User: What chemical problem does this site on the Deinococcus DUF4926 domain-containing protein pose for an antibody Fv?

Advisor: It mixes acidic, basic and neutral polar side chains with prolines and other hydrophobic groups. A binder has to cover nonpolar surface while replacing the water stripped from polar neighbours. Nothing here is assayed: structures and binding effects alike are a model's predictions.

User: The target is: MTEWTSYAAGMELLDTVRLNQDLPNKGLRAGAVGVIVEVYTSPDYAYEVEFVNDDGSTNVMLPLRQEQLDPM

The starting Fv is: VH: EVQLVESGGGLVQPGGSLRLSCAASGFTFSSYNMNWVRQAPGKGLEWVSYIDNSGSNIYYADSVKGRFTISRDNAKNSLYLQMNSLRAEDTAVYYCARFPIYTGSSGYDYLDVYWGQGTLVTVSS VL: DIVMTQSPLSLPVTPGEPASISCRSSQSLLLGGGLYELDWYLQKPGQSPQLLIYLASNRASGVPDRFSGSGSGTDFTLKISRVEAEDVGVYYCMQPDTLFTFGQGTRLEIK

The predicted pose of the binder on its target:
């Protein structure tokens, strides 16, 4: 039970997160800041993260794993 | 129709230099990331270098770092590979390629893949 | 860097028989939501590579349904249900997750 709780800690819907690795194929660098807009629990745990441009438009939105993200 | 046409290959001595070009047409070149991939005669495919649409984010395979420089000129719809300090193991057909971007959630799950016909670089004494 | 390992490297097949090619990555290729960033290419003799399968299991446009891809995590398989003469060439797996890495290639030949 505690392991289930720990993987959810610090990263929930609408939380701000920071990418911890480069994703050059997606045009993102480590340190990019995004918002969790969906949480998937099947087949694996994943966070749909929206990264926005300076004008507020969506840059890219993609599913990412907990190990790719740092909480803010 | 999308076309990618490589040029600039040829015979060069070890330690020499060549500059490859790739002319793009049939798509908005400035909107796409581009790649160089090479294939030594009788061997497999090896990714060489990547440049994003803006030209700001550039990556190289370890085997070519410090010797090769990728660049693009979006006004001329052209991709380039400057190859310096060439070695025998750089002998290969060099392809320019446009690979897809996968997001899984944006409706852009798959884009078409395009390869040029390749240009041969031979590094030999 | 992600290492991609294919087996077998040479695959002689009798026409009409099935074929199976394995690809293993050194780390998970999970994109999320059950999607895996693993592509299969075929390079026919004298040609540039062509895409067969994307995201592990989706056939590219115009690819016959005798080709199928499967797998998850680090282990992926390309299957040809009944090999035809036009299937001769070198098959590559490729990961487009972190830059790009090709497997060594599997040369499929009719015996």
């Amino acid at each position: 039970m505690t392991e289930w709780t720990s993987y959810a800690a610090g990263m929930e819907l609408l939380d701000t997160v920071r990418l911890n690795q480069d994703l050059p194929n997606k045009g993102l660098r480590a340190g990019a800041v995004g918002v969790i807009v969906e949480v998937y629990t099947s087949p694996d745990y994943a966070y749909e993260v929206e990264f926005v441009n300076d004008d507020g438009s969506t840059n890219v939105m993609l599913p990412l794993r907990q190990e790719q993200l740092d909480p803010m | 129709e999308v076309q990618l046409v490589e040029s600039g290959g040829g015979l060069v001595q070890p330690g020499g230099s060549l500059r490859l070009s790739c002319a793009a047409s049939g798509f908005t070149f400035s909107s796409y990331n581009m790649n160089w991939v090479r294939q030594a005669p009788g061997k497999g495919l090896e990714w060489v270098s990547y440049i994003d649409n803006s030209g700001s984010n550039i990556y190289y395979a370890d085997s070519v770092k410090g010797r090769f420089t990728i660049s693009r000129d979006n006004a001329k719809n052209s991709l380039y590979l400057q190859m310096n300090s060439l070695r025998a193991e750089d002998t290969a057909v060099y392809y320019c390629a446009r690979f897809p971007i996968y997001t899984g959630s944006s409706g852009y799950d798959y884009l078409d893949v395009y390869w040029g016909q390749g240009t041969l670089v031979t590094v030999s004494s | 860097d992600i290492v991609m390992t294919q087996s077998p490297l040479s695959l002689p097949v009798t026409p009409g028989e099935p074929a199976s090619i394995s690809c293993r990555s050194s780390q998970s290729l999970l994109l999320g939501g059950g999607l895996y960033e693993l592509d299969w290419y075929l390079q026919k003799p004298g040609q540039s590579p062509q895409l067969l399968i994307y995201l592990a299991s989706n056939r590219a446009s115009g690819v016959p349904d005798r080709f199928s891809g499967s797998g998850s995590g680090t282990d992926f398989t390309l299957k040809i249900s009944r090999v035809e003469a036009e299937d001769v060439g070198v098959y590559y797996c490729m990961q487009p997750d972190t830059l790009f890495t090709f497997g060594q290639g599997t040369r499929l030949e009719i015996k």

Advisor: Binder residues carry HC or LC, for heavy or light chain, and all others belong to the target. Numbering is sequential along each chain. Each candidate is compared with the template, the best design so far.

User: The first candidate combines LC Y36W and LC F100I. LC Y36 in CDR-L1 grazes D44, and LC F100 in CDR-L3 rests on N25. What happens?

Advisor: Computed binding goes down, so the template stays. The complex cannot be placed reliably, leaving no basis for blaming either edit.

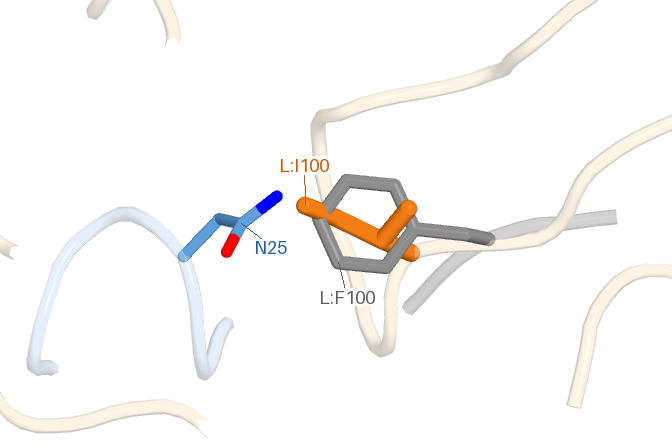
LC F100I beside N25, with the old side chain gray, the new one orange and target residues blue. These views use one predicted model apiece and draw its polar contacts as dashes; the discussion ignores those that don't recur across predictions.

User: What about LC D97Y, where the CDR-L3 aspartate only brushes N25?

Advisor: It is predicted to boost binding and becomes the template. Tyrosine hydrogen-bonds to Q68 and makes a backbone hydrogen bond with K26. Its length probably brings a polar tip within reach of Q68.

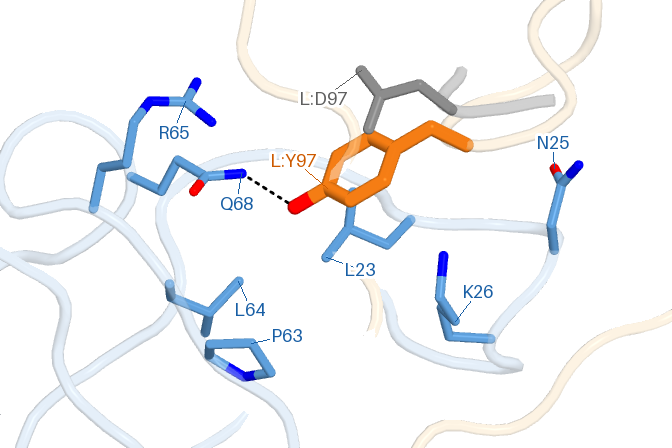
LC D97Y with N25, K26, R65 and Q68.

User: LC E37 in CDR-L1 forms a salt bridge with K26. How does LC E37S fare?

Advisor: Computed binding goes down sharply, and the edit is dropped. Serine keeps no stable contact with the target, probably because it lacks both the reach and the charge to pair with lysine.

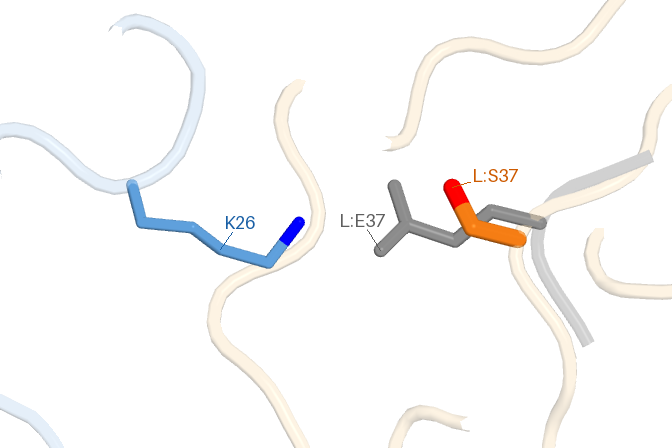
LC E37S with K26.

User: LC Y97K replaces the tyrosine bonded to K26 and Q68. What is the result?

Advisor: The calculation disfavors it, so tyrosine stays. Lysine merely skims N25 and K26, losing the hydrogen bonds. Its positive charge may also sit poorly near K26 and R65.

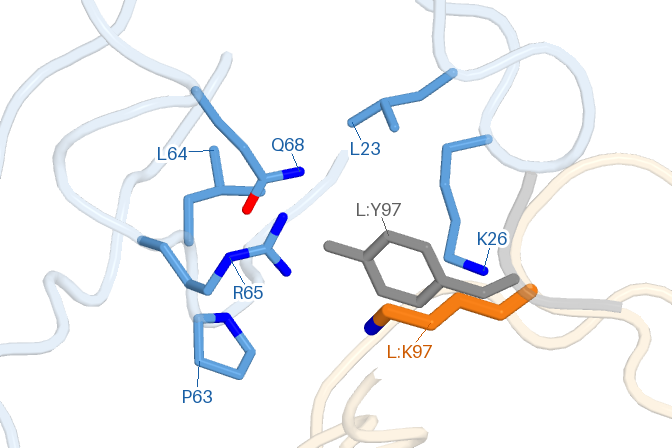
LC Y97K with K26, R65 and Q68.

User: In CDR-H2, HC N57 hydrogen-bonds to R29. What does HC N57Q do?

Advisor: Computed binding is about level, and the template stands. The longer amide only brushes P24, G27, L28 and R29. Meanwhile, HC Y50 gains a hydrogen bond to the P24 backbone and LC Y97 one to R65, which may offset the lost bond.

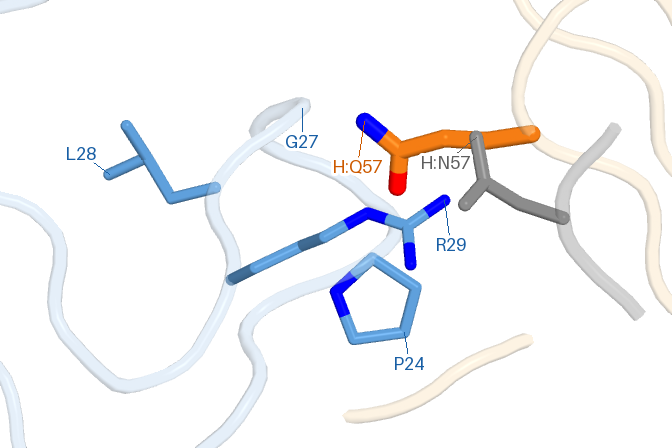
HC N57Q with P24, G27, L28 and R29.

User: Take LC Y97T with LC L99W. The tyrosine bonds to K26 and Q68, while the CDR-L3 leucine lies against P24 and makes a backbone hydrogen bond with N25.

Advisor: The pair is predicted to diminish binding greatly and is discarded. Threonine has no lasting contact, and tryptophan still meets P24 but loses the N25 bond. LC L31 gains a backbone hydrogen bond with R65, apparently too little compensation. Either edit, or both, could be responsible.

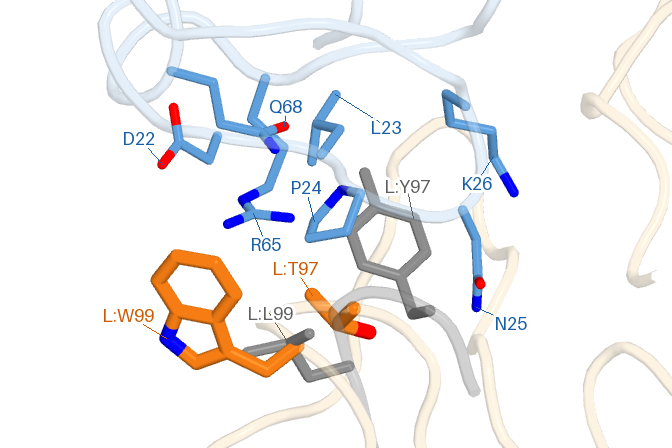
LC Y97T and LC L99W with P24, N25, K26 and Q68.

User: LC L30 in CDR-L1 sits against P63. How about LC L30W?

Advisor: Computed binding goes up, making this the template. Tryptophan keeps P63 and also reaches Y40. The broad indole probably covers more of this nonpolar patch than leucine can.

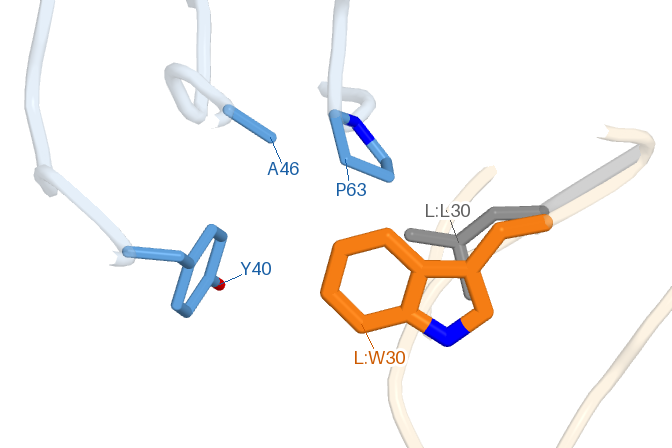
LC L30W with Y40, A46 and P63.

User: LC F100 now makes only glancing contact with N25. What does LC F100Y bring?

Advisor: Predicted binding is essentially unchanged, so phenylalanine stays. The added hydroxyl hydrogen-bonds to N25, and HC Y50 settles against P24. The new bond may only repay the cost of removing water from its partners.

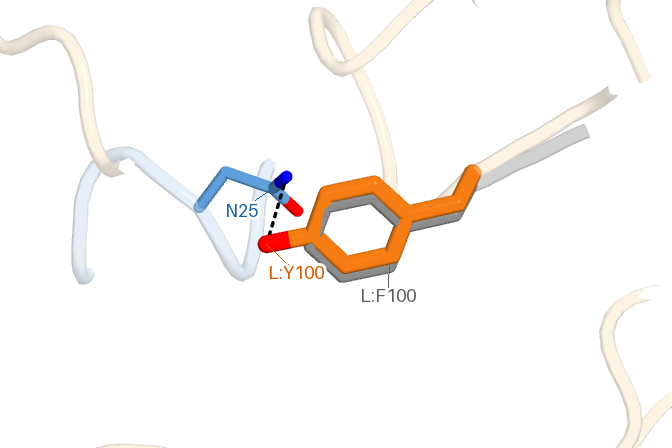
LC F100Y with N25.

User: And LC S28K, at a CDR-L1 serine that just grazes R65?

Advisor: It is disfavored by the calculation and left out. Lysine lies against D44 without forming a salt bridge. Its charge near R65 could be a cost, though the contacts do not settle this.

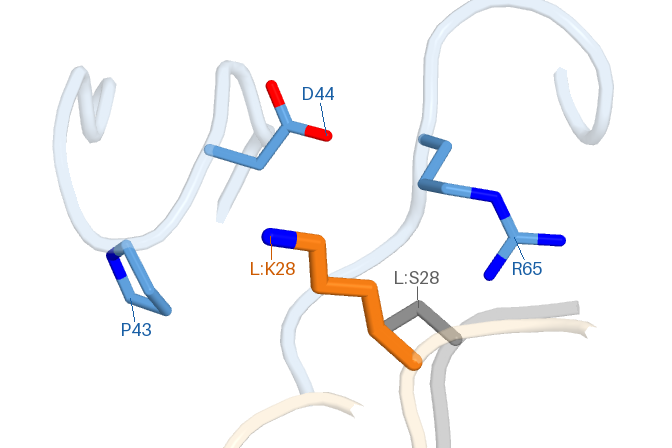
LC S28K with P43, D44 and R65.

User: LC E37L comes with LC L99V. The glutamate pairs with K26, and the leucine contacts P24 and N25. What is predicted?

Advisor: Computed binding goes down steeply, and neither edit is kept. No trustworthy binding arrangement emerges. Losing the salt bridge is a plausible cause, given the serine result, but valine's share is unknown.

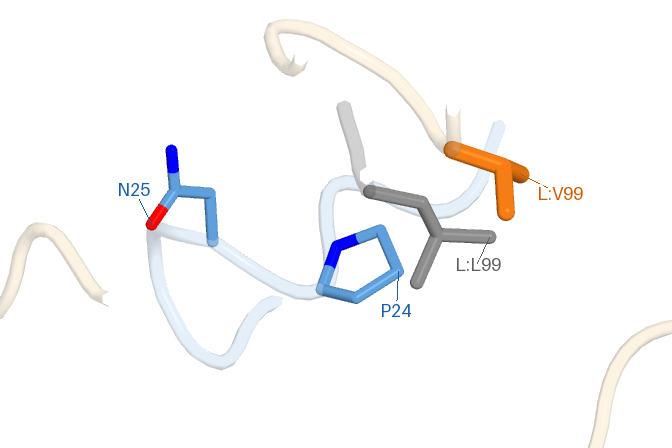
LC L99V with P24 and N25.

User: What of HC Y50I with HC N57Y, both in CDR-H2? Here HC Y50 lightly touches P24, and HC N57 bonds to R29.

Advisor: Together they are predicted to diminish binding, so the template holds. Isoleucine grazes N25, the new tyrosine leans on R29 without hydrogen bonding, and LC F100 comes against N25. Since glutamine gives up the R29 bond at no clear cost, that loss alone is an unconvincing explanation.

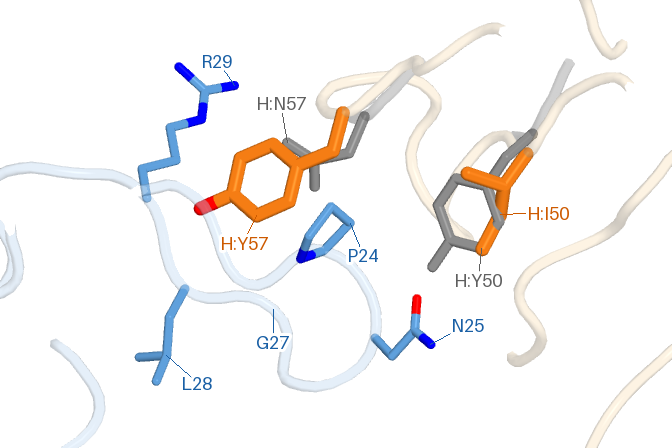
HC Y50I and HC N57Y with P24, N25 and R29.

User: LC E37Y puts a ring in place of the glutamate that pairs with K26. How does it compare?

Advisor: Computed binding goes down, and glutamate remains. Tyrosine makes only faint contact with K26. As with serine, a neutral hydroxyl seems a poor substitute for a carboxylate.

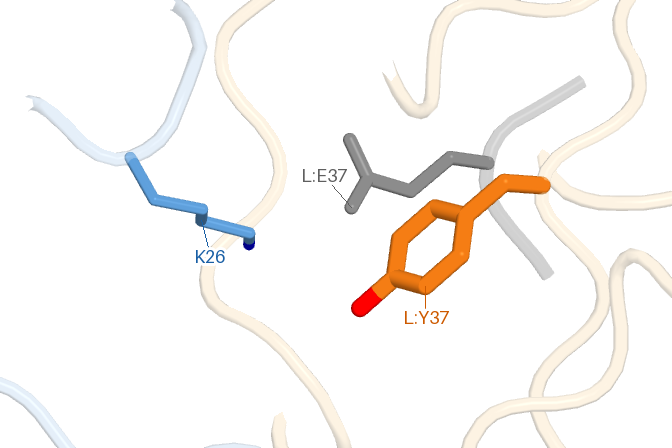
LC E37Y with K26.

User: Consider LC L31K with LC P96N. The CDR-L1 leucine skims K26 and P63, and the CDR-L3 proline makes a backbone hydrogen bond with N25.

Advisor: This candidate is favored by the calculation and becomes the template. Lysine only brushes P63, while asparagine keeps the backbone bond and adds a side-chain hydrogen bond to N25. That amide pairing is a plausible explanation, but neither edit is tested alone.

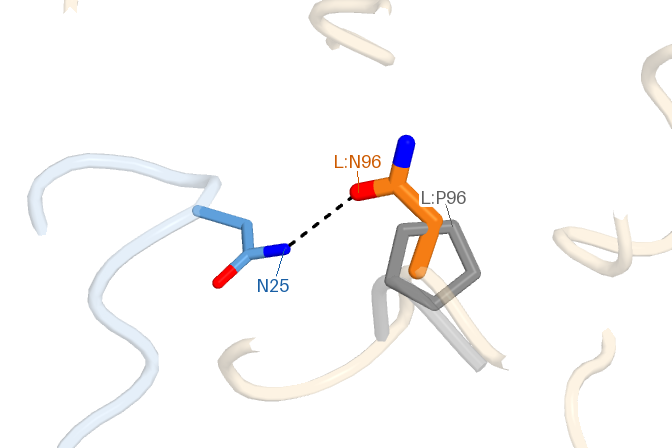
LC P96N with N25.

User: How about HC N57M with LC L99T? The asparagine bonds to R29, and the leucine meets P24 and bonds through its backbone to N25.

Advisor: Computed binding hardly moves, so neither is adopted. Methionine lies along P24, G27 and R29, threonine preserves leucine's contacts, and HC S56 gains a backbone hydrogen bond with R29. These new contacts may balance the lost asparagine bond.

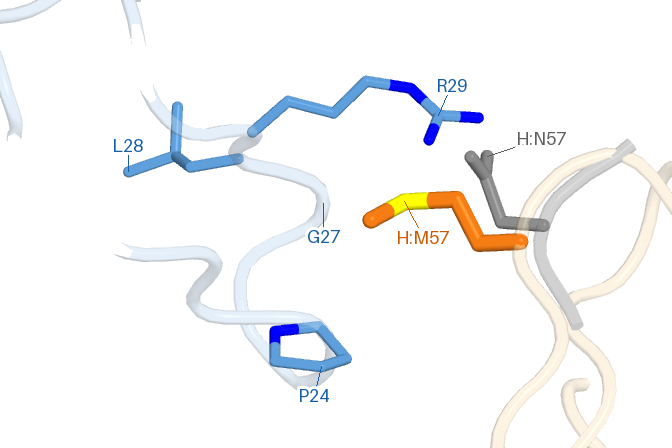
HC N57M with P24, G27, L28 and R29.

User: In this template, HC Y50 hydrogen-bonds to the P24 backbone. What follows from HC Y50F?

Advisor: The calculation is indifferent, and tyrosine stays. Phenylalanine rests on P24 without the bond, suggesting that the hydroxyl adds little beyond what the ring supplies.

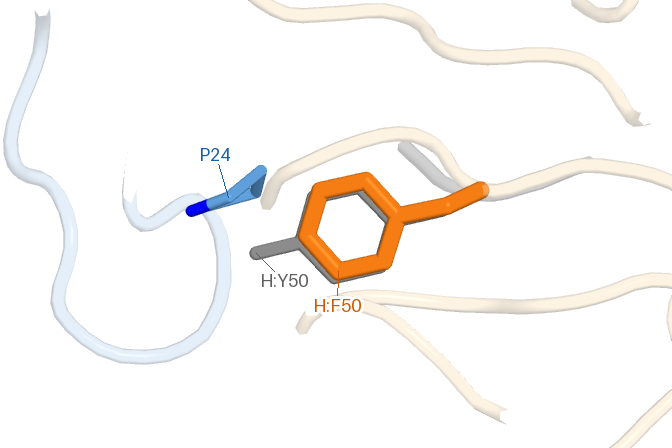
HC Y50F with P24.

User: HC Y59 in CDR-H2 hydrogen-bonds to D22 and covers both D22 and P24. What about HC Y59V?

Advisor: It is predicted to diminish binding severely and is not kept. Valine retains P24 but loses D22, although LC T98 gains a hydrogen bond to the D22 backbone. Tyrosine probably matters because it offers both a broad ring and a donor that reaches the aspartate.

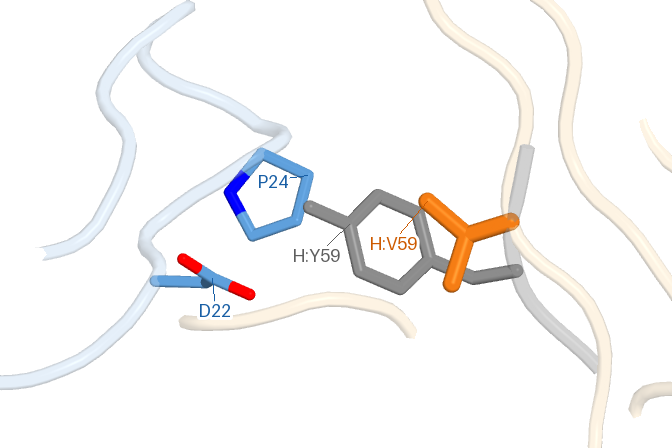
HC Y59V with D22 and P24.

User: Which design comes out best?

Advisor: The one carrying LC L30W, LC L31K, LC P96N and LC D97Y. Its computed binding is far above the start, and its interface is modelled with confidence.

Its sequence is: VH: EVQLVESGGGLVQPGGSLRLSCAASGFTFSSYNMNWVRQAPGKGLEWVSYIDNSGSNIYYADSVKGRFTISRDNAKNSLYLQMNSLRAEDTAVYYCARFPIYTGSSGYDYLDVYWGQGTLVTVSS VL: DIVMTQSPLSLPVTPGEPASISCRSSQSLWKGGGLYELDWYLQKPGQSPQLLIYLASNRASGVPDRFSGSGSGTDFTLKISRVEAEDVGVYYCMQNYTLFTFGQGTRLEIK

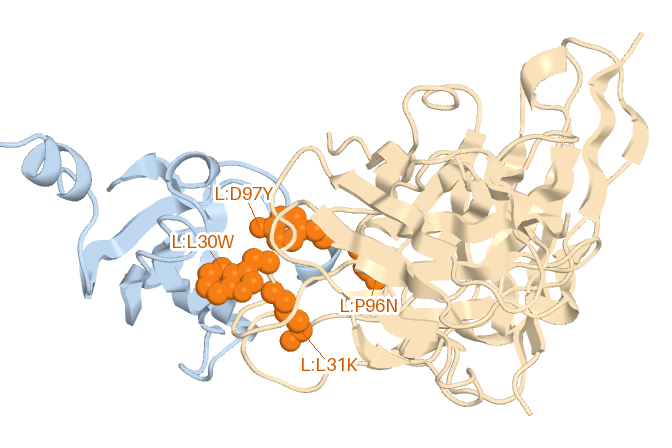
The whole final complex, with the target pale blue, the binder pale orange and side chains that differ from the start as orange spheres.

User: So what does this target want from a binder?

Advisor: The predictions favor surrounding the stretch from D22 to K26 with matched partners: glutamate at LC 37 for K26, and tyrosine at HC 59 for D22 and P24. They also favor tryptophan at LC 30 across Y40 and P63, and tyrosine at LC 97 reaching Q68. Asparagine at LC 96 bonds to N25, though its predicted benefit is seen only alongside lysine at LC 31.

LC L99 contacts P24 and N25, as threonine can too. HC Y102 bonds to K26, and HC S105 to E48 and M61, but neither is tested by an edit. Either tyrosine or phenylalanine suits HC 50 and LC 100, and HC 57 has some latitude.

The predictions disfavor removing the charge at LC 37, shrinking HC 59 to valine, and placing lysine at LC 28 or LC 97, near the target's basic residues.